The target is arsenate reductase from Pseudomonadota.

Target sequence: MHQRKEEVLFIRIYHNPRCSKSRATLALIEEAGLQAQVIEYLKTPLDSAALAVDLAATGLPLRDLLRTGEPEYQALHLDNPALSDEALLAAIVAQPILLNRPIVVTQKGARLCRPPELVAEILP

Starting nanobody, numbered sequentially along the chain: QVQLQESGGGLEQPGGSLRLSCATSGVLFLLESVGWYRQAPGKQRELVATFVIGRPPYYADFVEGRFTISRDNAKNTVYLQMNGLRPEDTAVYYCHAFYDSGDDYDDPDYWGQGTQVTVSS

A model of the two together, with the target as the first chain:
């Protein structure tokens, strides 16, 4: 007889309520009967180490997770290709508006859910 | 403003093929996402396939390798090649796009008027 250990299920969403893609992604999670830990990253200081792990899990280059149209992108000269991933991450932590959204993380991986339906790839 | 116009729908037999086209009024490679949704009678609209900037094309699981999304940047046109058609593929197919405006709010989504695909049972 196999005793089944409780499976650790988590869903984290880096959420901006002003963003329609972010709201639609959260709605899809809720419509699936699931509950997400909502990180309103514009209102709560980001944990640099946790953020680095979560962004790496997307499998996307960190530059693909930047909002290049924000004034902060130009002000910090983030188009400079010599900037390291460490420098880009520090810029995001210092100026969270730079983070593209929503990013959803589960035990299956992480996705930038633009369009929102990409979340389905990582829901349990 | 991006305007989208679909064409290429029609009636097919099971196992048949259709090629859908979506002409866009904007520069195709500047769109963050451009692709295809469908809506069958009495069902919610669902994503079929889309290009996402900087990433490989996305395909929904139900596509099962039967559809291929492609694009012609010179013509600002996106295509959906649909092979192995099944009765459950019967739906209105919509072209959809968005891009990042660079402000605090999302850009609006842009939709075509749709093209009917009907696969006989």
């Amino acid at each position: 007889m196999h005793q089944r250990k409780e499976e650790v299920l988590f869903i984290r969403i880096y959420h901006n309520p002003r963003c329609s893609k972010s709201r639609a992604t959260l709605a899809l999670i809720e419509e699936a009967g699931l509950q997400a830990q909502v990180i309103e990253y514009l209102k709560t200081p980001l944990d640099s180490a946790a953020l680095a792990v979560d962004l790496a899990a997307t499998g996307l280059p960190l530059r693909d997770l930047l909002r290049t149209g924000e004034p902060e992108y130009q002000a910090l000269h983030l188009d400079n290709p010599a900037l390291s991933d460490e420098a880009l991450l520090a810029a995001i932590v210092a100026q969270p508006i730079l983070l593209n959204r929503p990013i959803v993380v589960t035990q299956k991986g992480a996705r930038l859910c633009r369009p929102p339906e990409l979340v389905a790839e990582i829901l349990p | 403003q991006v305007q989208l116009q679909e064409s290429g729908g029609g009636l097919e037999q099971p196992g048949g093929s259709l090629r859908l086209s979506c002409a866009t009024s904007g520069v195709l490679f500047l769109l963050e996402s451009v692709g295809w949704y469908r809506q069958a009678p009495g069902k919610q609209r669902e994503l079929v396939a889309t290009f996402v900037i900087g990433r490989p094309p996305y395909y929904a699981d139900f596509v099962e390798g039967r559809f291929t999304i492609s694009r012609d940047n010179a013509k600002n046109t996106v295509y959906l090649q649909m092979n192995g058609l099944r009765p459950e593929d019967t739906a209105v197919y919509y072209c959809h796009a968005f891009y990042d405006s660079g402000d605090d709010y999302d850009d609006p989504d842009y939709w075509g008027q749709g093209t009917q695909v009907t696969v006989s049972s």

All structures and binding outcomes here are computational predictions, and none has been measured.

## Variant 1: Thr50Val, Arg55Ile

In the binder's CDR2, Thr50 rests on target Pro115, while Arg55 lies against target Leu60 and hydrogen-bonds to the backbone of Leu112 and Arg114. The predicted call for these mutations is little change in binding, so the starting design stays.

Val50 keeps the proline contact, but Ile55 only grazes target Leu60 and Leu118. The arginine's hydrogen bonds seem dispensable in this pairing.

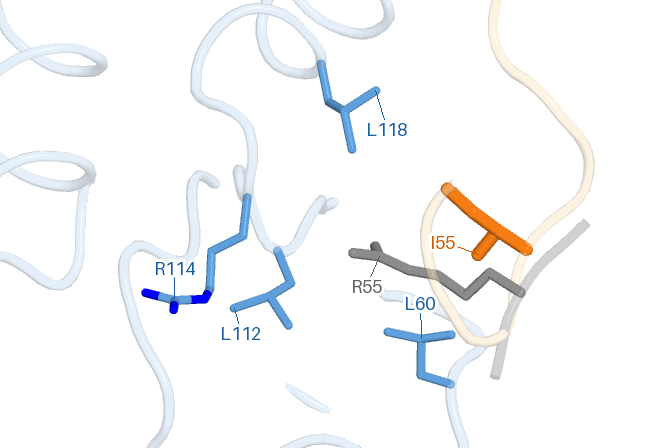
Arg55Ile, with the old side chain gray, the new one orange, and target Leu60, Leu112, Arg114 and Leu118 blue. Dashes in these pictures mark polar contacts in a single prediction; the text goes by what most predictions agree on, which may be fewer bonds.

## Variant 2: Gly102Arg, Asp106Gln

In CDR3, Gly102 skims target Arg67, Gly69 and Glu70, and Asp106 hydrogen-bonds to the backbone of target Ser20. With both mutations, predicted affinity holds, and neither is kept.

Arg102 hydrogen-bonds to the backbone of target Gly69, while Gln106 has no lasting partner. Gain and loss may cancel.

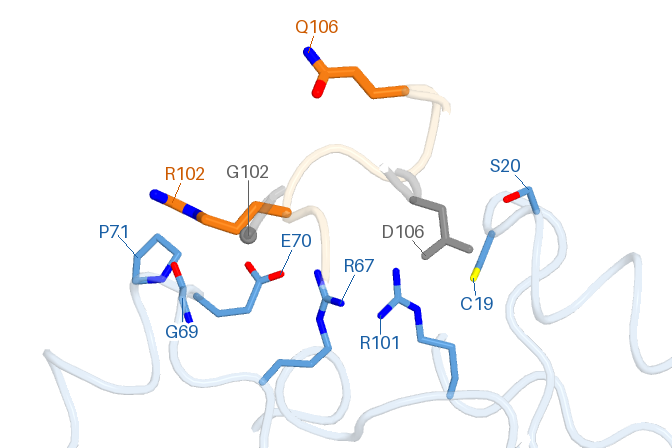
Gly102Arg and Asp106Gln with target Ser20, Arg67, Gly69 and Glu70.

## Variant 3: Tyr99Lys, Tyr105Pro

Binder Tyr99 makes no stable target contact, and Tyr105 leans on target Arg18. If tested, this variant is predicted to come out ahead of the start, and it becomes the best design so far.

Pro105 keeps the Arg18 contact and adds a backbone hydrogen bond to target Arg101, while Lys99 remains unengaged. Proline may stiffen the loop in a useful shape, though neither mutation is tried alone.

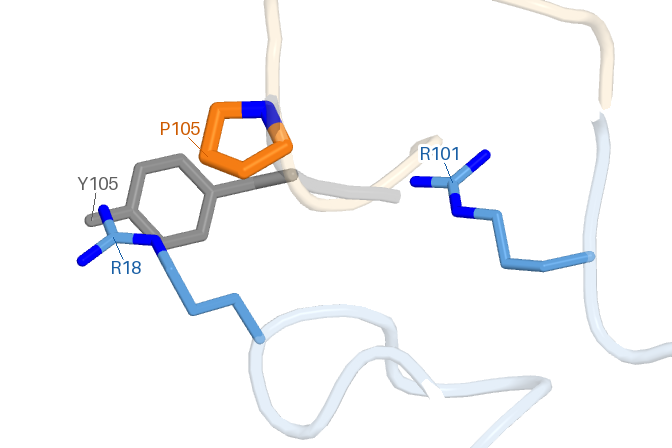
Tyr105Pro with target Arg18 and Arg101.

## Variant 4: Ile53Ser, Tyr58Phe, Asp100Thr, Gly102Lys

Binder Ile53 now touches target Asp64, Tyr58 lies on target Leu118 and Glu121, and Asp100 forms a salt bridge with target Arg67, which Gly102 brushes. The predicted call is essentially unchanged binding, and nothing carries forward.

Ser53 loses contact, Thr100 loses the bridge and Lys102 hardly engages. Phe58 keeps its packing and adds target Glu117, which may compensate.

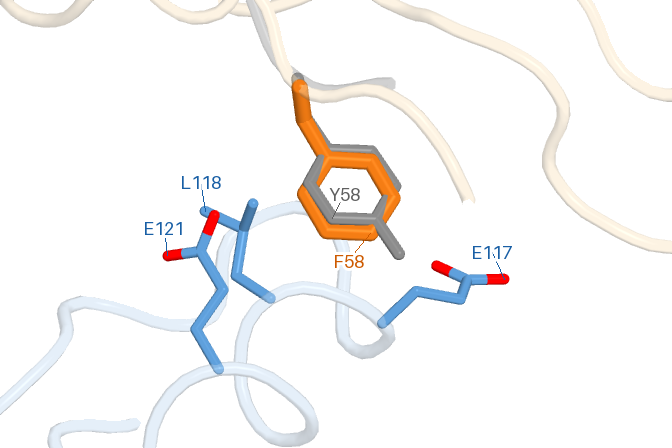
Tyr58Phe with target Glu117, Leu118 and Glu121.

## Variant 5: Ile53Tyr, Arg55Thr, Gly102Lys

In the best design so far, Ile53 meets target Asp64, Arg55 pairs with target Glu121, and Gly102 skims the target loop around Gly69. As a result of these mutations, predicted affinity falls sharply, and they are dropped.

Lys102 gains a backbone hydrogen bond to target Arg67, but Tyr53 and Thr55 largely disengage, and binder Val52 leaves target Leu118. Variant 4 tolerates Lys102, so the combined CDR2 changes are the likelier cause.

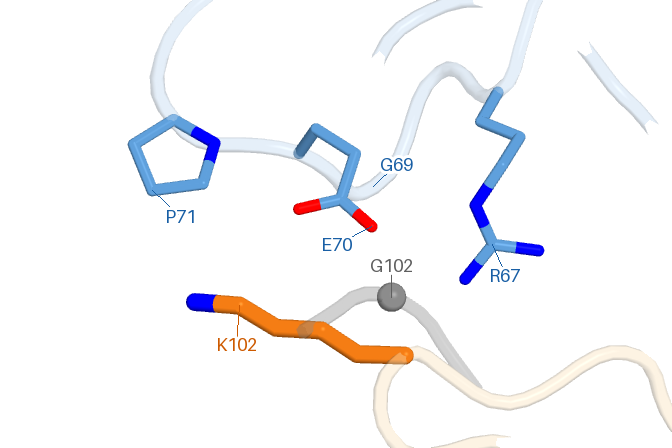
Gly102Lys with target Arg67, Gly69, Glu70 and Pro71.

## Variant 6: Ile53Lys, Pro105Asp, Asp109Leu

Binder Ile53 contacts target Asp64, Pro105 engages target Arg18 and Arg101, and Asp109 forms a salt bridge with target Lys21. In a test, this variant is expected to finish far behind the best design so far, which stays.

Asp105 pairs with target Arg18 but lacks proline's backbone hydrogen bond. Lys53 finds no partner, and uncharged Leu109 cannot keep the bridge. These losses probably outweigh the new charge pairing.

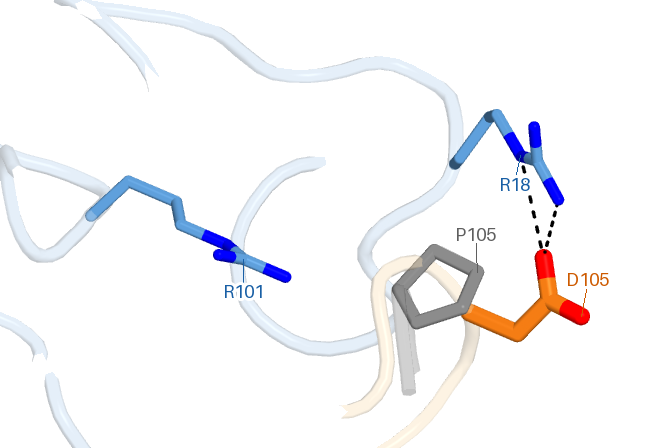
Pro105Asp with target Arg18 and Arg101.

## Variant 7: Ser33Phe, Gly54Leu, Phe98Arg, Gly102Ala

Binder Phe98 sits against target Lys21, Arg114 and Pro115, while the three small residues touch the target only lightly. The predicted call is greatly reduced binding, and the set is discarded.

No reliable binding arrangement emerges, so the new contacts are unknown. Arg98 would plausibly be repelled by the target's two positive side chains, and added bulk elsewhere may contribute.

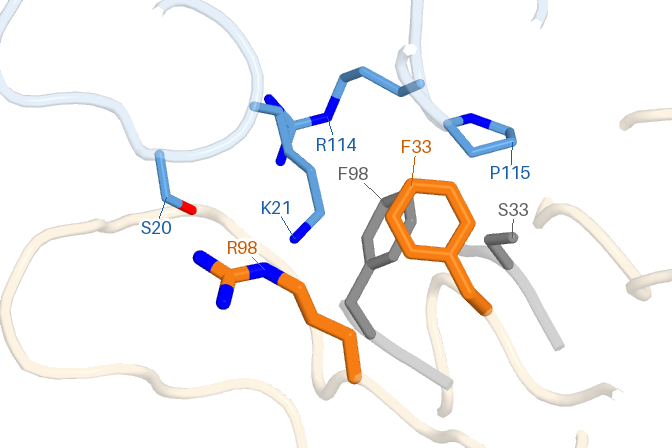
Phe98Arg and Ser33Phe with target Ser20, Lys21, Arg114 and Pro115.

## Variant 8: Phe29Ser, Val52Ile, Gly54Arg, Asp103Thr

Binder Phe29 has no lasting contact, and Val52 rests on target Leu118. Gly54 grazes target Leu60 and Asp64, as Asp103 does target Glu70. With these mutations, predicted affinity increases, and all four carry forward.

Ile52 spans target Pro115 and Leu118, Arg54 forms a salt bridge with target Asp64, and the Thr103 backbone hydrogen-bonds to target Arg67. Fuller hydrophobic packing and better charge matching probably help, but their shares cannot be separated.

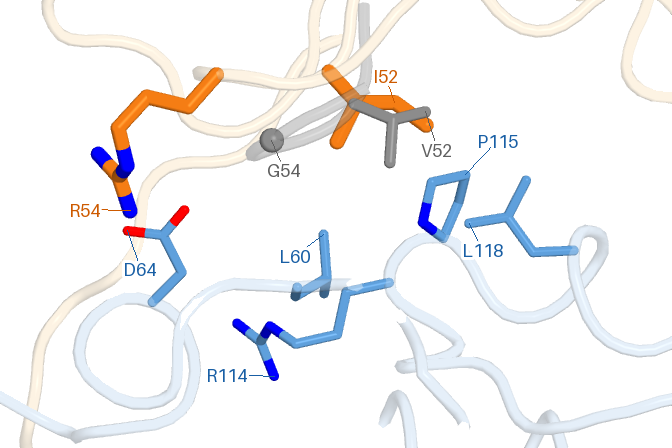
Val52Ile and Gly54Arg with target Leu60, Asp64, Pro115 and Leu118.

## Variant 9: Arg54Phe, Gly102Phe, Thr103Asn, Asp106Tyr

Binder Arg54 and Asp106 now pair with target Asp64 and Arg101, respectively. The backbones of Gly102 and Thr103 bond to target Arg67, and Gly102 also to target Glu70. If tested, this variant is predicted to trail the best design so far, so it is not kept.

Phe102 lies along target Arg67, Gly69 and Glu70, but the other new residues make little or no contact. Aromatic packing apparently does not repay the lost polar bonds.

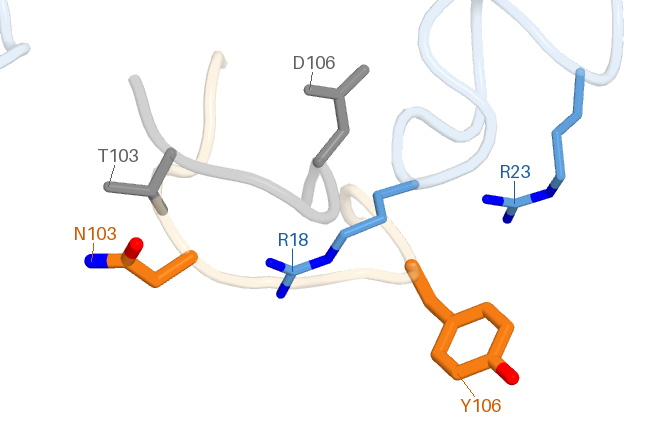
Asp106Tyr and Thr103Asn with target Arg18 and Arg23, the old binder overlaid on the new pose.

## Variant 10: Glu32Asp, Arg55Leu

Glu32, in CDR1, lies against target Arg114 and forms a salt bridge with it. Binder Arg55 touches target Leu60 and bonds to the Leu112 backbone. The predicted call is reduced binding, and both mutations are dropped.

The shorter Asp32 keeps the bridge without the packing, while Leu55 keeps the packing without the hydrogen bond. Either loss could matter, although variant 1 tolerates similar ones, so contacts explain this only partly.

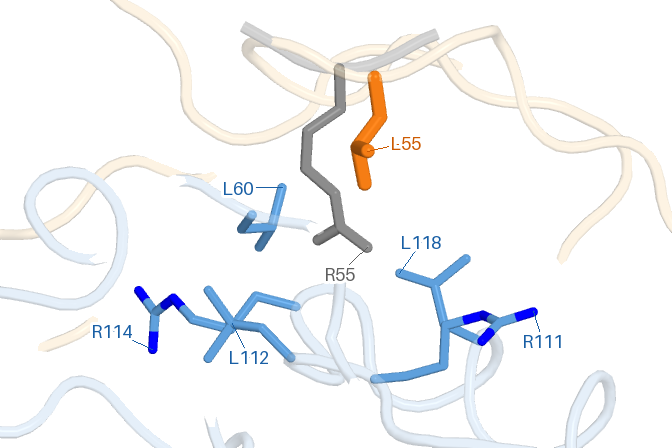
Arg55Leu with target Leu60, Leu112 and Arg114.

## Variant 11: Glu32Asp, Ile52Glu, Arg55Leu, Asp104Tyr

The previous pair returns alongside changes to binder Ile52, which covers target Pro115 and Leu118, and binder Asp104, which bonds to target Asn16, Arg67 and Arg101. As a result, predicted affinity drops steeply, and nothing is kept.

The complex cannot be modelled with confidence. A charged Glu52 on a hydrophobic patch is a plausible extra penalty, though Tyr104 may also play a part.

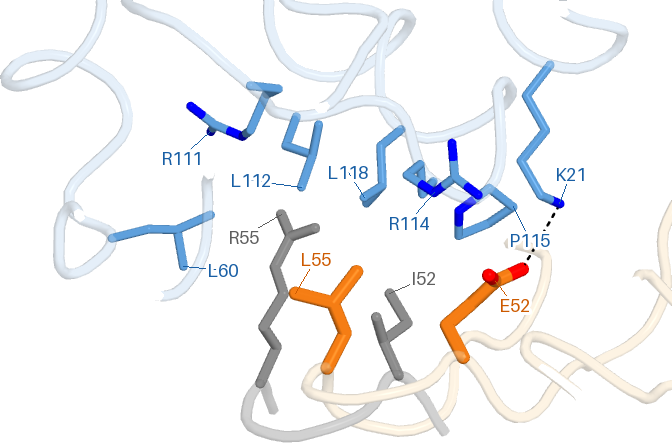
Arg55Leu and Ile52Glu with target Leu60, Leu112, Pro115 and Leu118.

## Variant 12: Arg54Ile, Arg55Ile, Phe98Asp, Gly102Asn

The two binder arginines engage target Asp64, Leu60 and Leu112. Phe98 covers target Lys21, Arg114 and Pro115, and Gly102 bonds to target Arg67 and Glu70. A test is expected to put this variant far behind the best design so far, which stands.

The binder's placement is too uncertain to read contacts. Asp98 might seem to suit its positive neighbours, but together with variant 7, this suggests the site prefers a ring to either charge. Accompanying mutations keep that inference tentative.

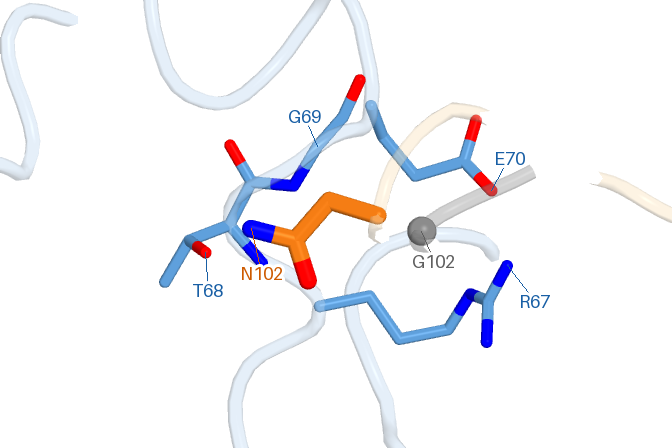
Gly102Asn with target Arg67, Thr68, Gly69 and Glu70, the variant overlaid on the earlier design's pose.

## Variant 13: Gly102Val, Thr103Ile, Asp109Pro

Between them, the backbones of binder Gly102 and Thr103 bond to target Arg67 and Glu70, while Asp109 pairs with target Lys21. The predicted call is much weaker binding, and the mutations are set aside.

Val102 presses against target Gly69 and Glu70 without those hydrogen bonds, and Ile103 and Pro109 lose contact. An altered loop shape may be responsible, along with the salt bridge also lost in variant 6.

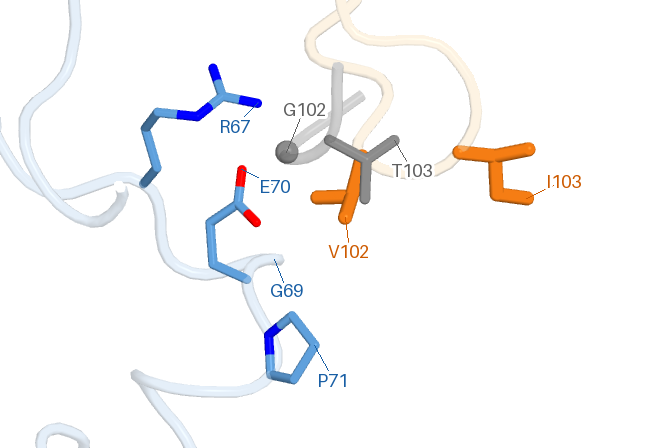
Gly102Val and Thr103Ile with target Arg67, Gly69, Glu70 and Pro71.

## Variant 14: Asp104Trp, Asp107Glu

Binder Asp104 hydrogen-bonds to target Asn16 and bridges to Arg67 and Arg101, but sits near the target's negative Glu70. Binder Asp107 brushes target Lys21. After both mutations, predicted affinity holds, and the best design so far is unchanged.

Trp104 merely grazes target Arg67, and Glu107 stays marginal. Relief of charge repulsion may offset the lost bonds, but the contacts do not fully explain such tolerance.

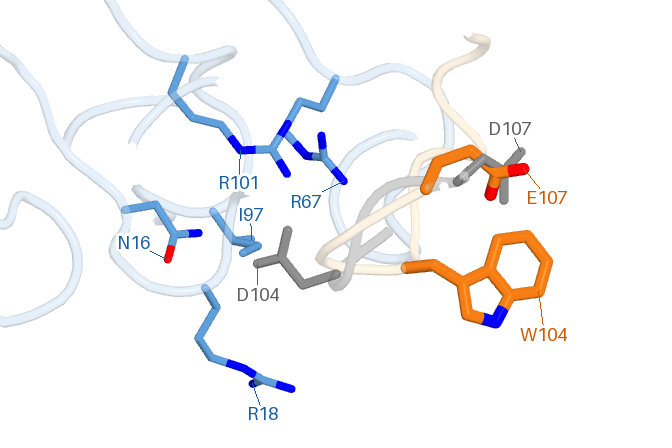
Asp104Trp and Asp107Glu with target Asn16, Arg18, Arg67 and Arg101.

## Variant 15: Val34Ile, Asp106Gly, Pro108Val

Binder Val34 and Pro108 have no persistent target contact, while Asp106 pairs with target Arg101. If tested, this variant is predicted to come out ahead of the best design so far, and it takes over.

None of the new residues holds a target contact. However, binder Asp100 gains a salt bridge to target Arg114, and binder Asp104 gains one to target Arg18 plus a backbone hydrogen bond to target Glu70. The effect is probably indirect, perhaps letting CDR3 settle more favorably.

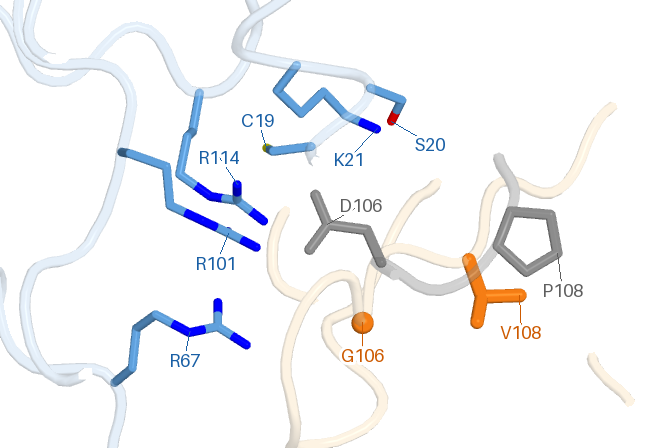
Asp106Gly and Pro108Val with target Ser20, Lys21, Arg101 and Arg114.

## Variant 16: Glu32Trp, Ser33Met, Thr50Lys, Asp109Gln

Binder Glu32 and Asp109 pair with target Arg114 and Lys21, respectively. Thr50 rests on target Pro115, which Ser33 skims. The predicted call is a large loss of binding, and none is kept.

No dependable complex is obtained. Removing two acids that face positive residues while crowding the target proline could explain the result.

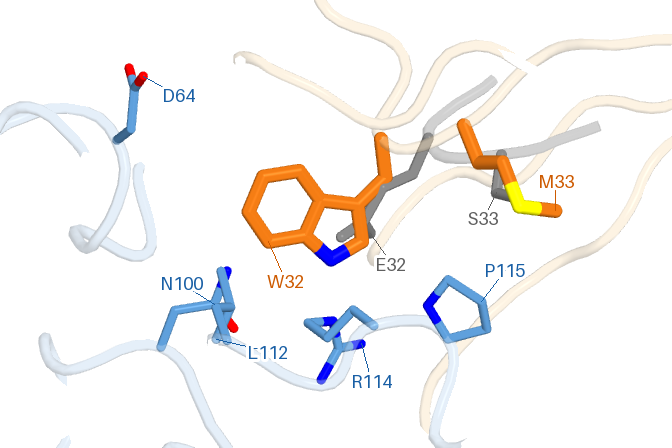
Glu32Trp and Ser33Met with target Asp64, Arg114 and Pro115.

## What the predictions favor

The best design overall is variant 15, predicted to bind far better than the start. It carries Phe29Ser, Val34Ile, Val52Ile, Gly54Arg, Tyr99Lys, Asp103Thr, Tyr105Pro, Asp106Gly and Pro108Val.

Final sequence: QVQLQESGGGLEQPGGSLRLSCATSGVLSLLESIGWYRQAPGKQRELVATFIIRRPPYYADFVEGRFTISRDNAKNTVYLQMNGLRPEDTAVYYCHAFKDSGTDPGDVDYWGQGTQVTVSS

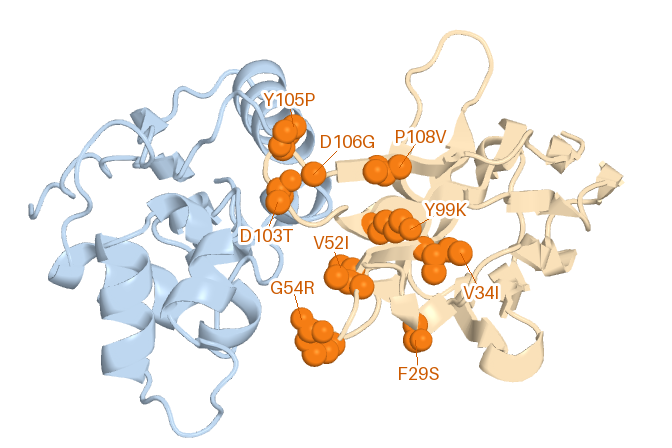
The final complex, with the target pale blue, the binder pale orange and side chains that differ from the start as orange spheres.

The predictions favor uncharged packing around target Pro115 and Leu118, supplied by binder Thr50, Ile52, Phe98 and an aromatic ring at 58. Framework Tyr37 and Leu47, never varied, meet target Glu117.

Around that patch, they favor complementary charges. Binder acids at 32, 100, 104, 107 and 109 face target Arg18, Lys21, Arg67, Arg101 and Arg114, although variants without the acid at 100 or 104 hold level. Binder Arg54 suits target Asp64, and binder Arg55 reaches the target backbone. CDR3 shape also appears to count, with backbone hydrogen bonds from Gly102 and Pro105 and possible indirect help from Gly106 and Val108.

The predictions argue against charge at binder positions 50, 52 or 98, and against replacing Glu32, Arg54 or Asp109. Each of these cautions is inferred from mutations made in combination.